A binder for this site on protein-L-isoaspartate O-methyltransferase from Hyphomicrobiales has to satisfy several kinds of chemistry at once: a strand with backbone groups available for hydrogen bonding, a largely hydrophobic helix face beside it, and surrounding loops that mix aromatic and charged side chains.

Target sequence: MTPDELKIVRRAYAKQITAAVKVVDERVEAAFAEVPREDFLGPGPWPIFRMRKAYVLTPTADPVYLYTDDVVGIVPERHINNGQPSLHAFLLSQAALRVGEHIVHVGAGAGYYSAIMANLVAASGRVTAIEFEQELAARARANLAAYPIISVVQGDGSSVAFDSAD

Starting minibinder, 86 residues: GAEAPVLDFSGGDDAAVFFQDRAGSKRVKLLAAVGNAKRATVYIFSISRADMRRFLPQIRKHMRDAEAFERYIEDAAARAERRERS

The starting design pairs its first strand with the target's strand, while its other strands, N-terminal loop and first helix cover the surroundings. Every structure here is predicted and every outcome is inferred from those predictions, with nothing measured. Each variant is compared with the parent, meaning the best design so far.

## Variant 1: A16T and V42P

In A16->T/V42->P, binder A16 starts against target H88, and binder V42 against target F90 and L91. Predicted binding is essentially unchanged, so the parent stays. Threonine keeps the histidine contact, while proline reaches only F90. Proline usually suits strands poorly, but this pair appears tolerated.

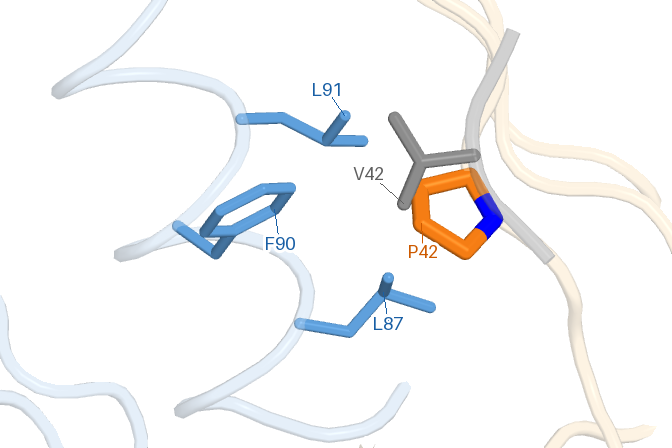
V42->P near target L87, F90 and L91, with the old side chain gray, the new one orange and target residues blue. Only one of the repeated predictions is pictured each time, with dashes for its possible hydrogen bonds; the description keeps to bonds found in a majority of the models.

## Variant 2: position 17

V17->A trims a first-strand valine that meets target V106 through both backbone hydrogen bonding and packing. The variant ranks far lower and has no reliable docked arrangement. Alanine has less hydrophobic surface and a weaker preference for strands, and either could undermine the pairing.

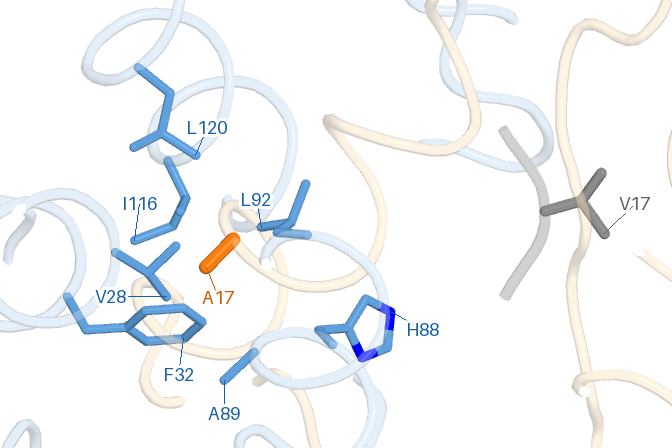
V17->A laid onto the parent's pose, with target residues including H88, L92 and I116.

## Variant 3: position 14

D14->E lengthens a first-strand acid that touches target G83 and L87 and hydrogen bonds to the Q84 backbone. Predicted binding is improved, and this becomes the parent. Glutamate keeps those interactions and also packs against Q84, so the extra methylene probably gives a more comfortable reach.

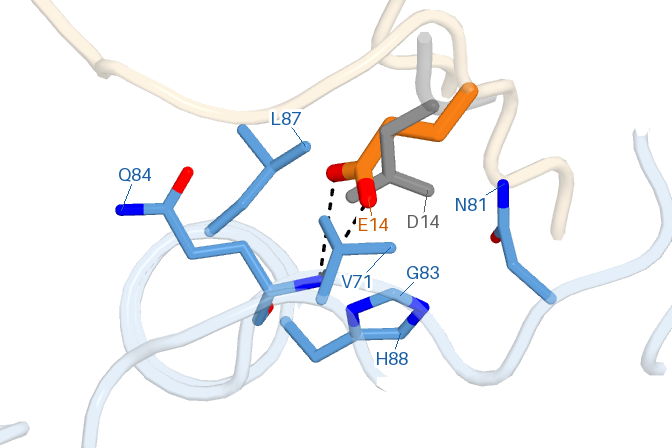
D14->E beside target G83, Q84 and L87.

## Variant 4: position 49

R49->E reverses the charge of a first-helix residue with no consistent target contact. The calculation strongly disfavors it and cannot place the binder with confidence. Target D163 and D166 lie nearby in the parent, making repulsion between acids a plausible cause.

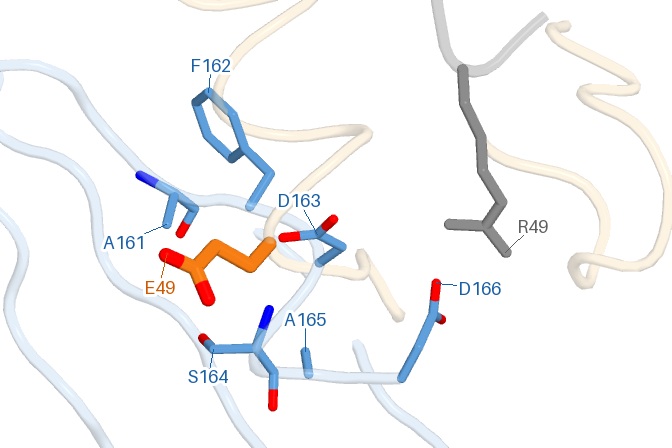
R49->E overlaid on the parent's pose, near target D163, S164 and D166.

## Variant 5: positions 14 and 22

E14->R/R22->Y replaces the glutamate lying against target G83, Q84 and L87, plus a loop arginine that forms a salt bridge with target E101 close to target R98. The pair ranks far lower, without a dependable pose. Disturbing the Q84 hydrogen bond or losing the salt bridge could be responsible, but their effects cannot be separated.

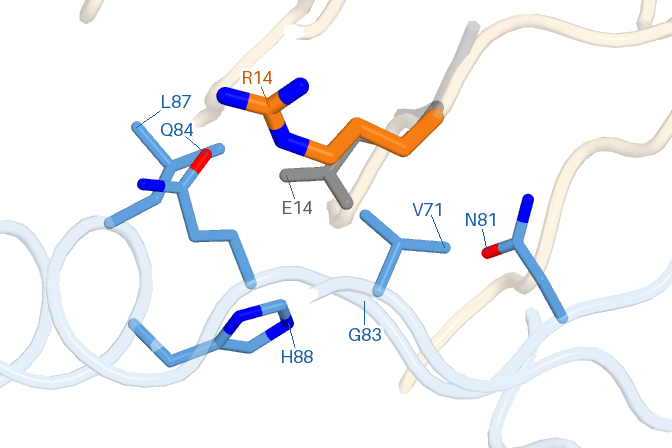
E14->R superimposed on the parent's pose, near target G83, Q84 and L87.

## Variant 6: position 49

R49->A cuts the same unengaged helix arginine back to a methyl group. This variant is predicted to bind more tightly and becomes the parent. Alanine only grazes target S164, but binder D21 gains packing with target F162 and a hydrogen bond to the D163 backbone. A small, neutral residue may let that target segment settle closer, without the repulsion expected from glutamate.

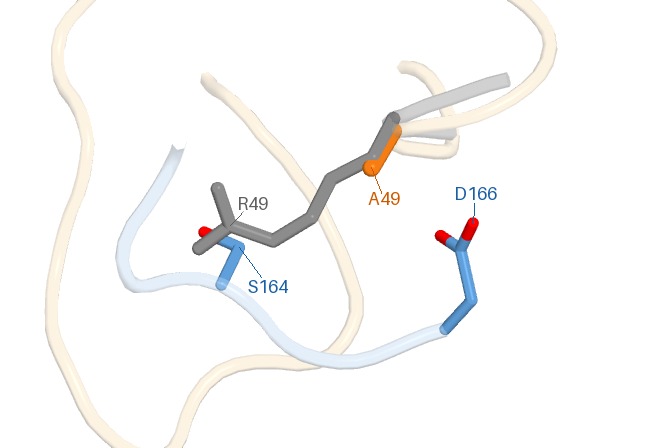
R49->A with target S164 and D166.

## Variant 7: positions 35 and 60

G35->L/R60->A changes a second-strand glycine with no lasting target contact and a first-helix arginine resting on target F132. The combination is computed to be favorable, and both substitutions carry forward. Leucine now covers target L87 and alanine meets target D156, although binder D8 loses its salt bridge to target R52. Added hydrophobic burial and less crowding under the helix are both plausible, and neither substitution can be credited alone.

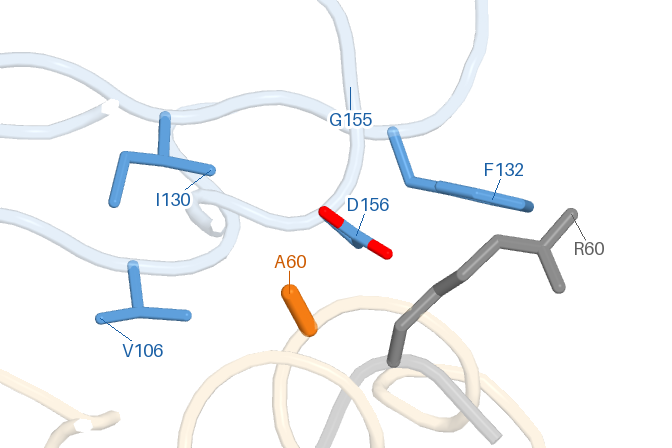
R60->A among target V106, F132 and D156.

## Variant 8: positions 3 and 44

E3->R/I44->L alters a loop glutamate with no regular target partner and a third-strand isoleucine touching target Q94. The ranking hardly moves, and neither is kept. Arginine finds no partner either, while the similarly sized leucine preserves the Q94 contact.

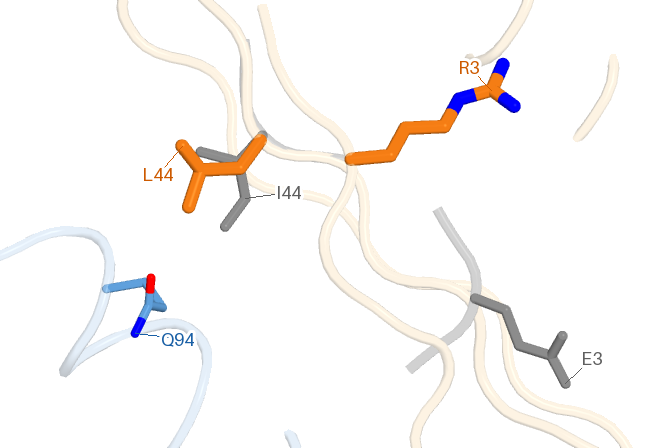
I44->L and E3->R, with target Q94.

## Variant 9: position 10

S10->D puts an acid at a loop position whose backbone hydrogen bonds to target R52 and Q84. Predicted binding is about the same, so serine stays. Aspartate trades those bonds for a salt bridge with R52 but also approaches target D70, and the gains and costs may cancel.

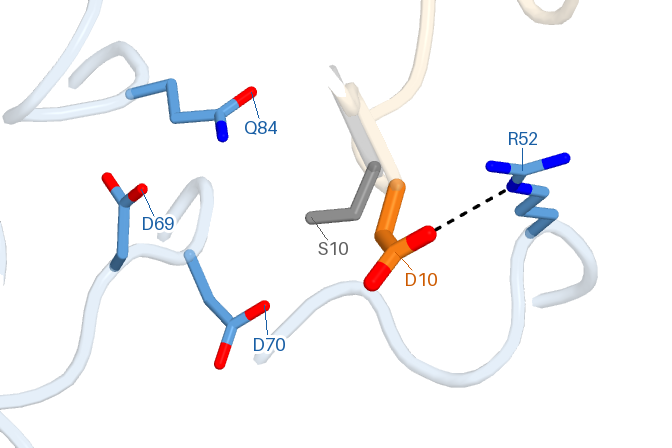
S10->D near target R52, D70 and Q84.

## Variant 10: position 67

E67->A removes a second-helix charge that has no persistent contact with the target. It is computed to be neutral and is not retained. Alanine also stays off the interface, which likely explains the indifference.

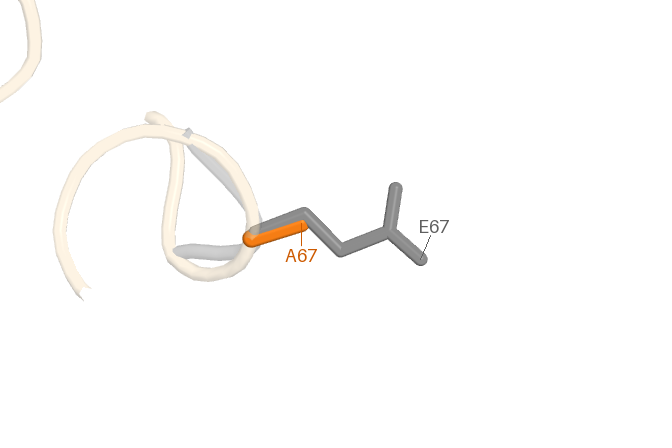
E67->A, with no target residue close enough to draw.

## Variant 11: positions 11 and 18

G11->E/F18->I replaces a loop glycine that brushes target F49 and R52, and a first-strand phenylalanine nestled among target L91, L92, A95, I103, H105 and M117. Predicted binding is sharply reduced, with no trustworthy placement. Isoleucine may fill the ring's pocket poorly, though the loop substitution could also contribute.

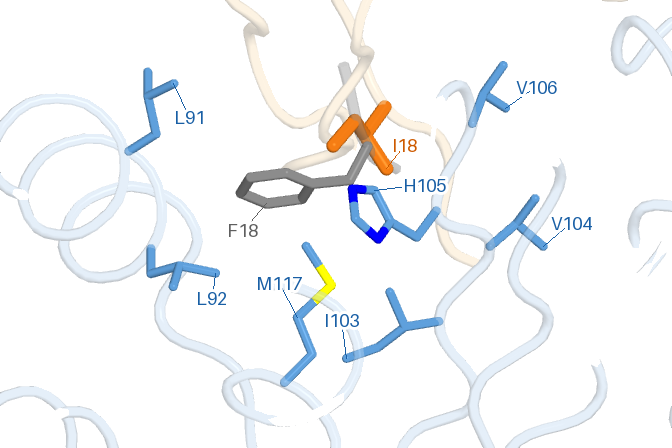
F18->I amid target L91, L92, I103, H105 and M117.

## Variant 12: position 60

A60->Y puts an aromatic ring where alanine touches target D156. The variant is predicted to bind much more weakly. Yet tyrosine contacts target V106, G107, I130, F132 and D156, and hydrogen bonds to the G107 and I130 backbones. Meanwhile, binder S10 and R53 lose hydrogen bonds to target R52 and V160, respectively. The ring may gain its local contacts by shifting the rest of the binder.

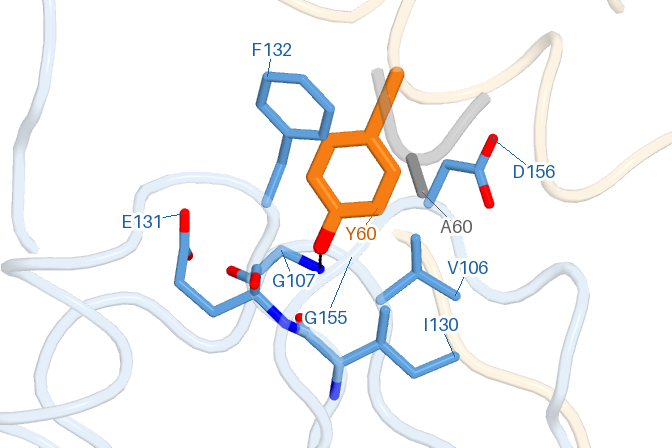
A60->Y with target V106, G107, I130, F132 and D156.

## Variant 13: positions 19 and 49

In F19->L/A49->S, the original phenylalanine pairs with the backbone of target V104 and packs against V104, V106 and F162, while the alanine touches target S164 and hydrogen bonds through its backbone to D166. The variant ranks level with the parent, which stays. Leucine preserves the phenylalanine's contacts, and serine moves to F162. An aromatic ring therefore seems optional at binder position 19.

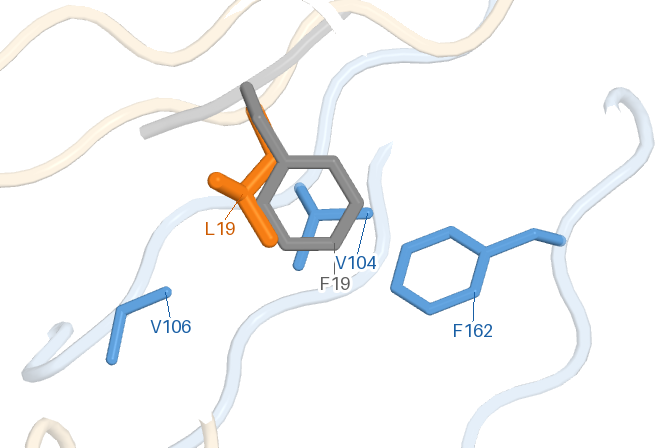
F19->L against target V104, V106 and F162.

## Variant 14: position 53

R53->Q neutralizes a first-helix arginine that lies on target F162 and hydrogen bonds to the V160 backbone. The calculation shows no real preference, so arginine remains. Glutamine loses the bond but keeps the packing, suggesting that neither the charge nor that bond is essential.

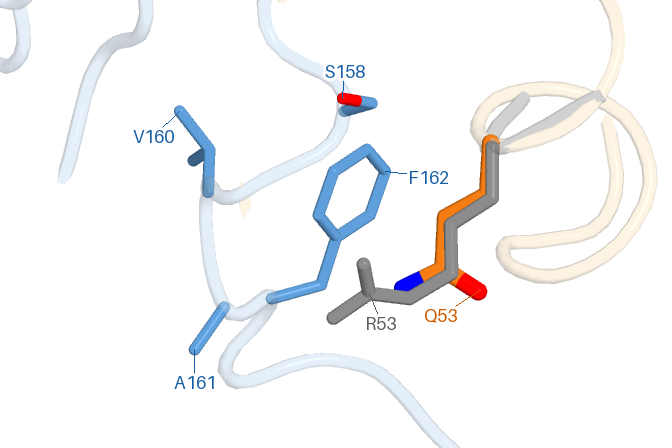
R53->Q beside target V160 and F162.

## Variant 15: positions 53 and 60

R53->Q/A60->Q again replaces the arginine at target V160 and F162, along with the alanine against target D156. This is computed to be strongly unfavorable. Binder Q53 keeps the arginine's contacts, and Q60 reaches target V106 and hydrogen bonds to the G155 and D156 backbones. However, binder K61 loses its packing on target F132 and its salt bridge with D156.

Because R53->Q alone is neutral, position 60 is the likely cause. As with tyrosine, a larger side chain seems to win contacts at the expense of the overall fit.

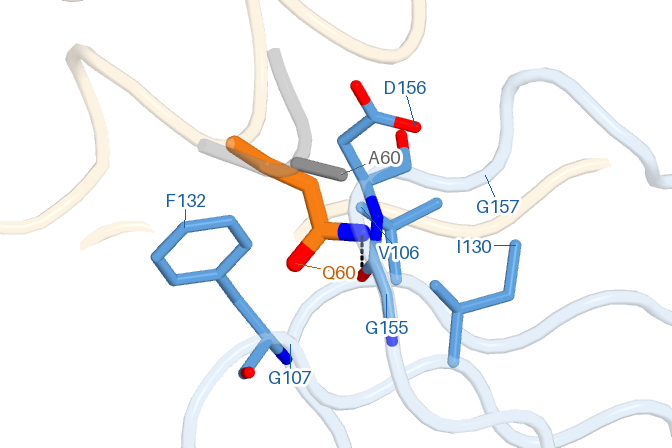
A60->Q near target V106, F132, G155 and D156.

## Variant 16: positions 7 and 37

L7->I/A37->G changes two loop residues, a leucine touching target V21 and an alanine whose backbone hydrogen bonds to target R52. Predicted binding is effectively unchanged, and the parent is retained. Isoleucine shifts to target L87 and glycine disengages, while binder D8 and F9 pick up interactions with R52, perhaps compensating.

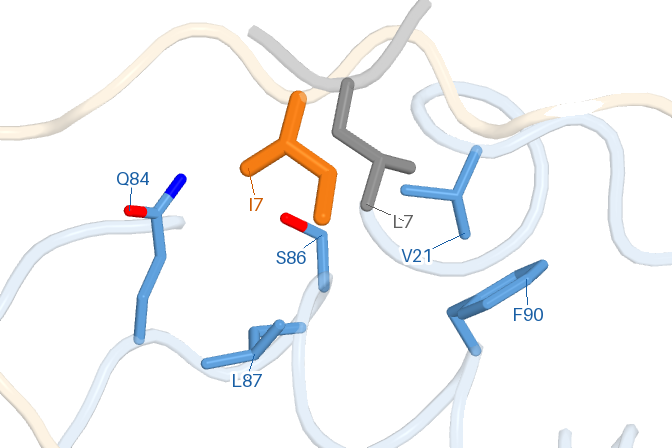
L7->I with target V21, L87 and F90.

## Variant 17: position 8

D8->P constrains a loop residue whose backbone hydrogen bonds to target Q84. It ranks about even with the parent and is not adopted. Proline keeps the bond and touches target A20, while binder S10 loses its own bond to Q84. The loop again appears able to exchange contacts at little cost.

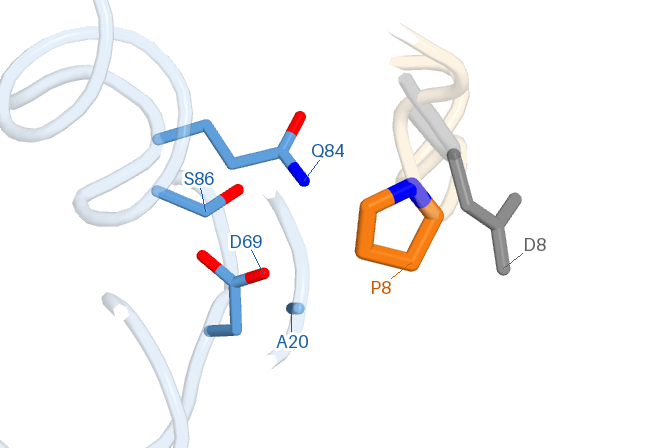
D8->P near target A20 and Q84.

## Variant 18: position 18

F18->V shrinks the phenylalanine surrounded by target L91, L92, A95, I103, H105 and M117. The calculation heavily disfavors it. Valine reaches only M117, probably leaving much of the pocket unfilled. This supports the idea that losing the ring also hurts variant 11, without clearing G11->E.

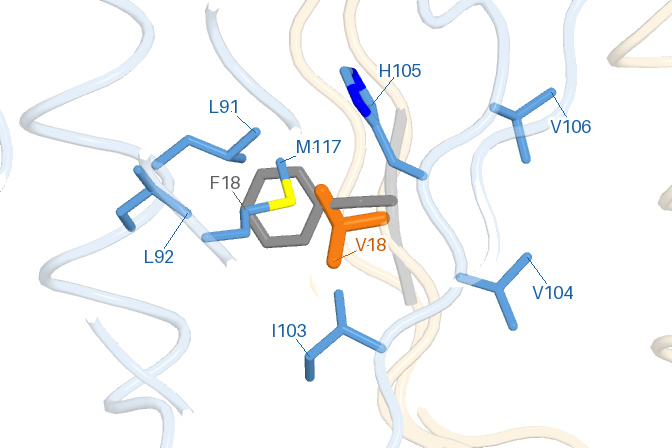
F18->V among target L91, L92, I103, H105 and M117.

## The resulting design and what the predictions favor

The overall best is variant 7, carrying D14->E/G35->L/R49->A/R60->A. It ranks far higher than the starting design, and its interface is confidently predicted.

Final sequence: GAEAPVLDFSGGDEAAVFFQDRAGSKRVKLLAAVLNAKRATVYIFSISAADMRRFLPQIAKHMRDAEAFERYIEDAAARAERRERS

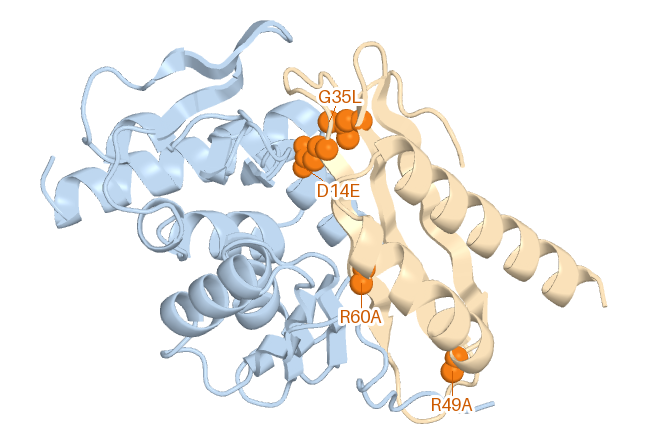
The final complex, with the target pale blue, the binder pale orange and side chains that differ from the start as orange spheres.

The predictions favor an interface built on the binder's first strand, where V17, F19 and D21 pair with the backbone of target V106, V104 and H102. Keep valine at binder position 17 and a large aromatic at 18 to fill the pocket between the target's helices and strand. Leucine appears sufficient at 19. At 14, glutamate is preferred to aspartate for meeting target Q84. Leucine at 35 adds cover for target L87, though it is tested only alongside R60->A.

On the binder's first helix, the predictions favor small, neutral side chains at 49 and 60: alanine at both, with serine apparently tolerated at 49. The N-terminal loop is more forgiving at positions 3, 7, 8 and 10. The changes to avoid are shrinking 17 or 18, placing an acid at 49 beside the target's acidic end, swapping E14 and R22 together for arginine and tyrosine, and enlarging 60, even when the larger residue makes new hydrogen bonds in the model.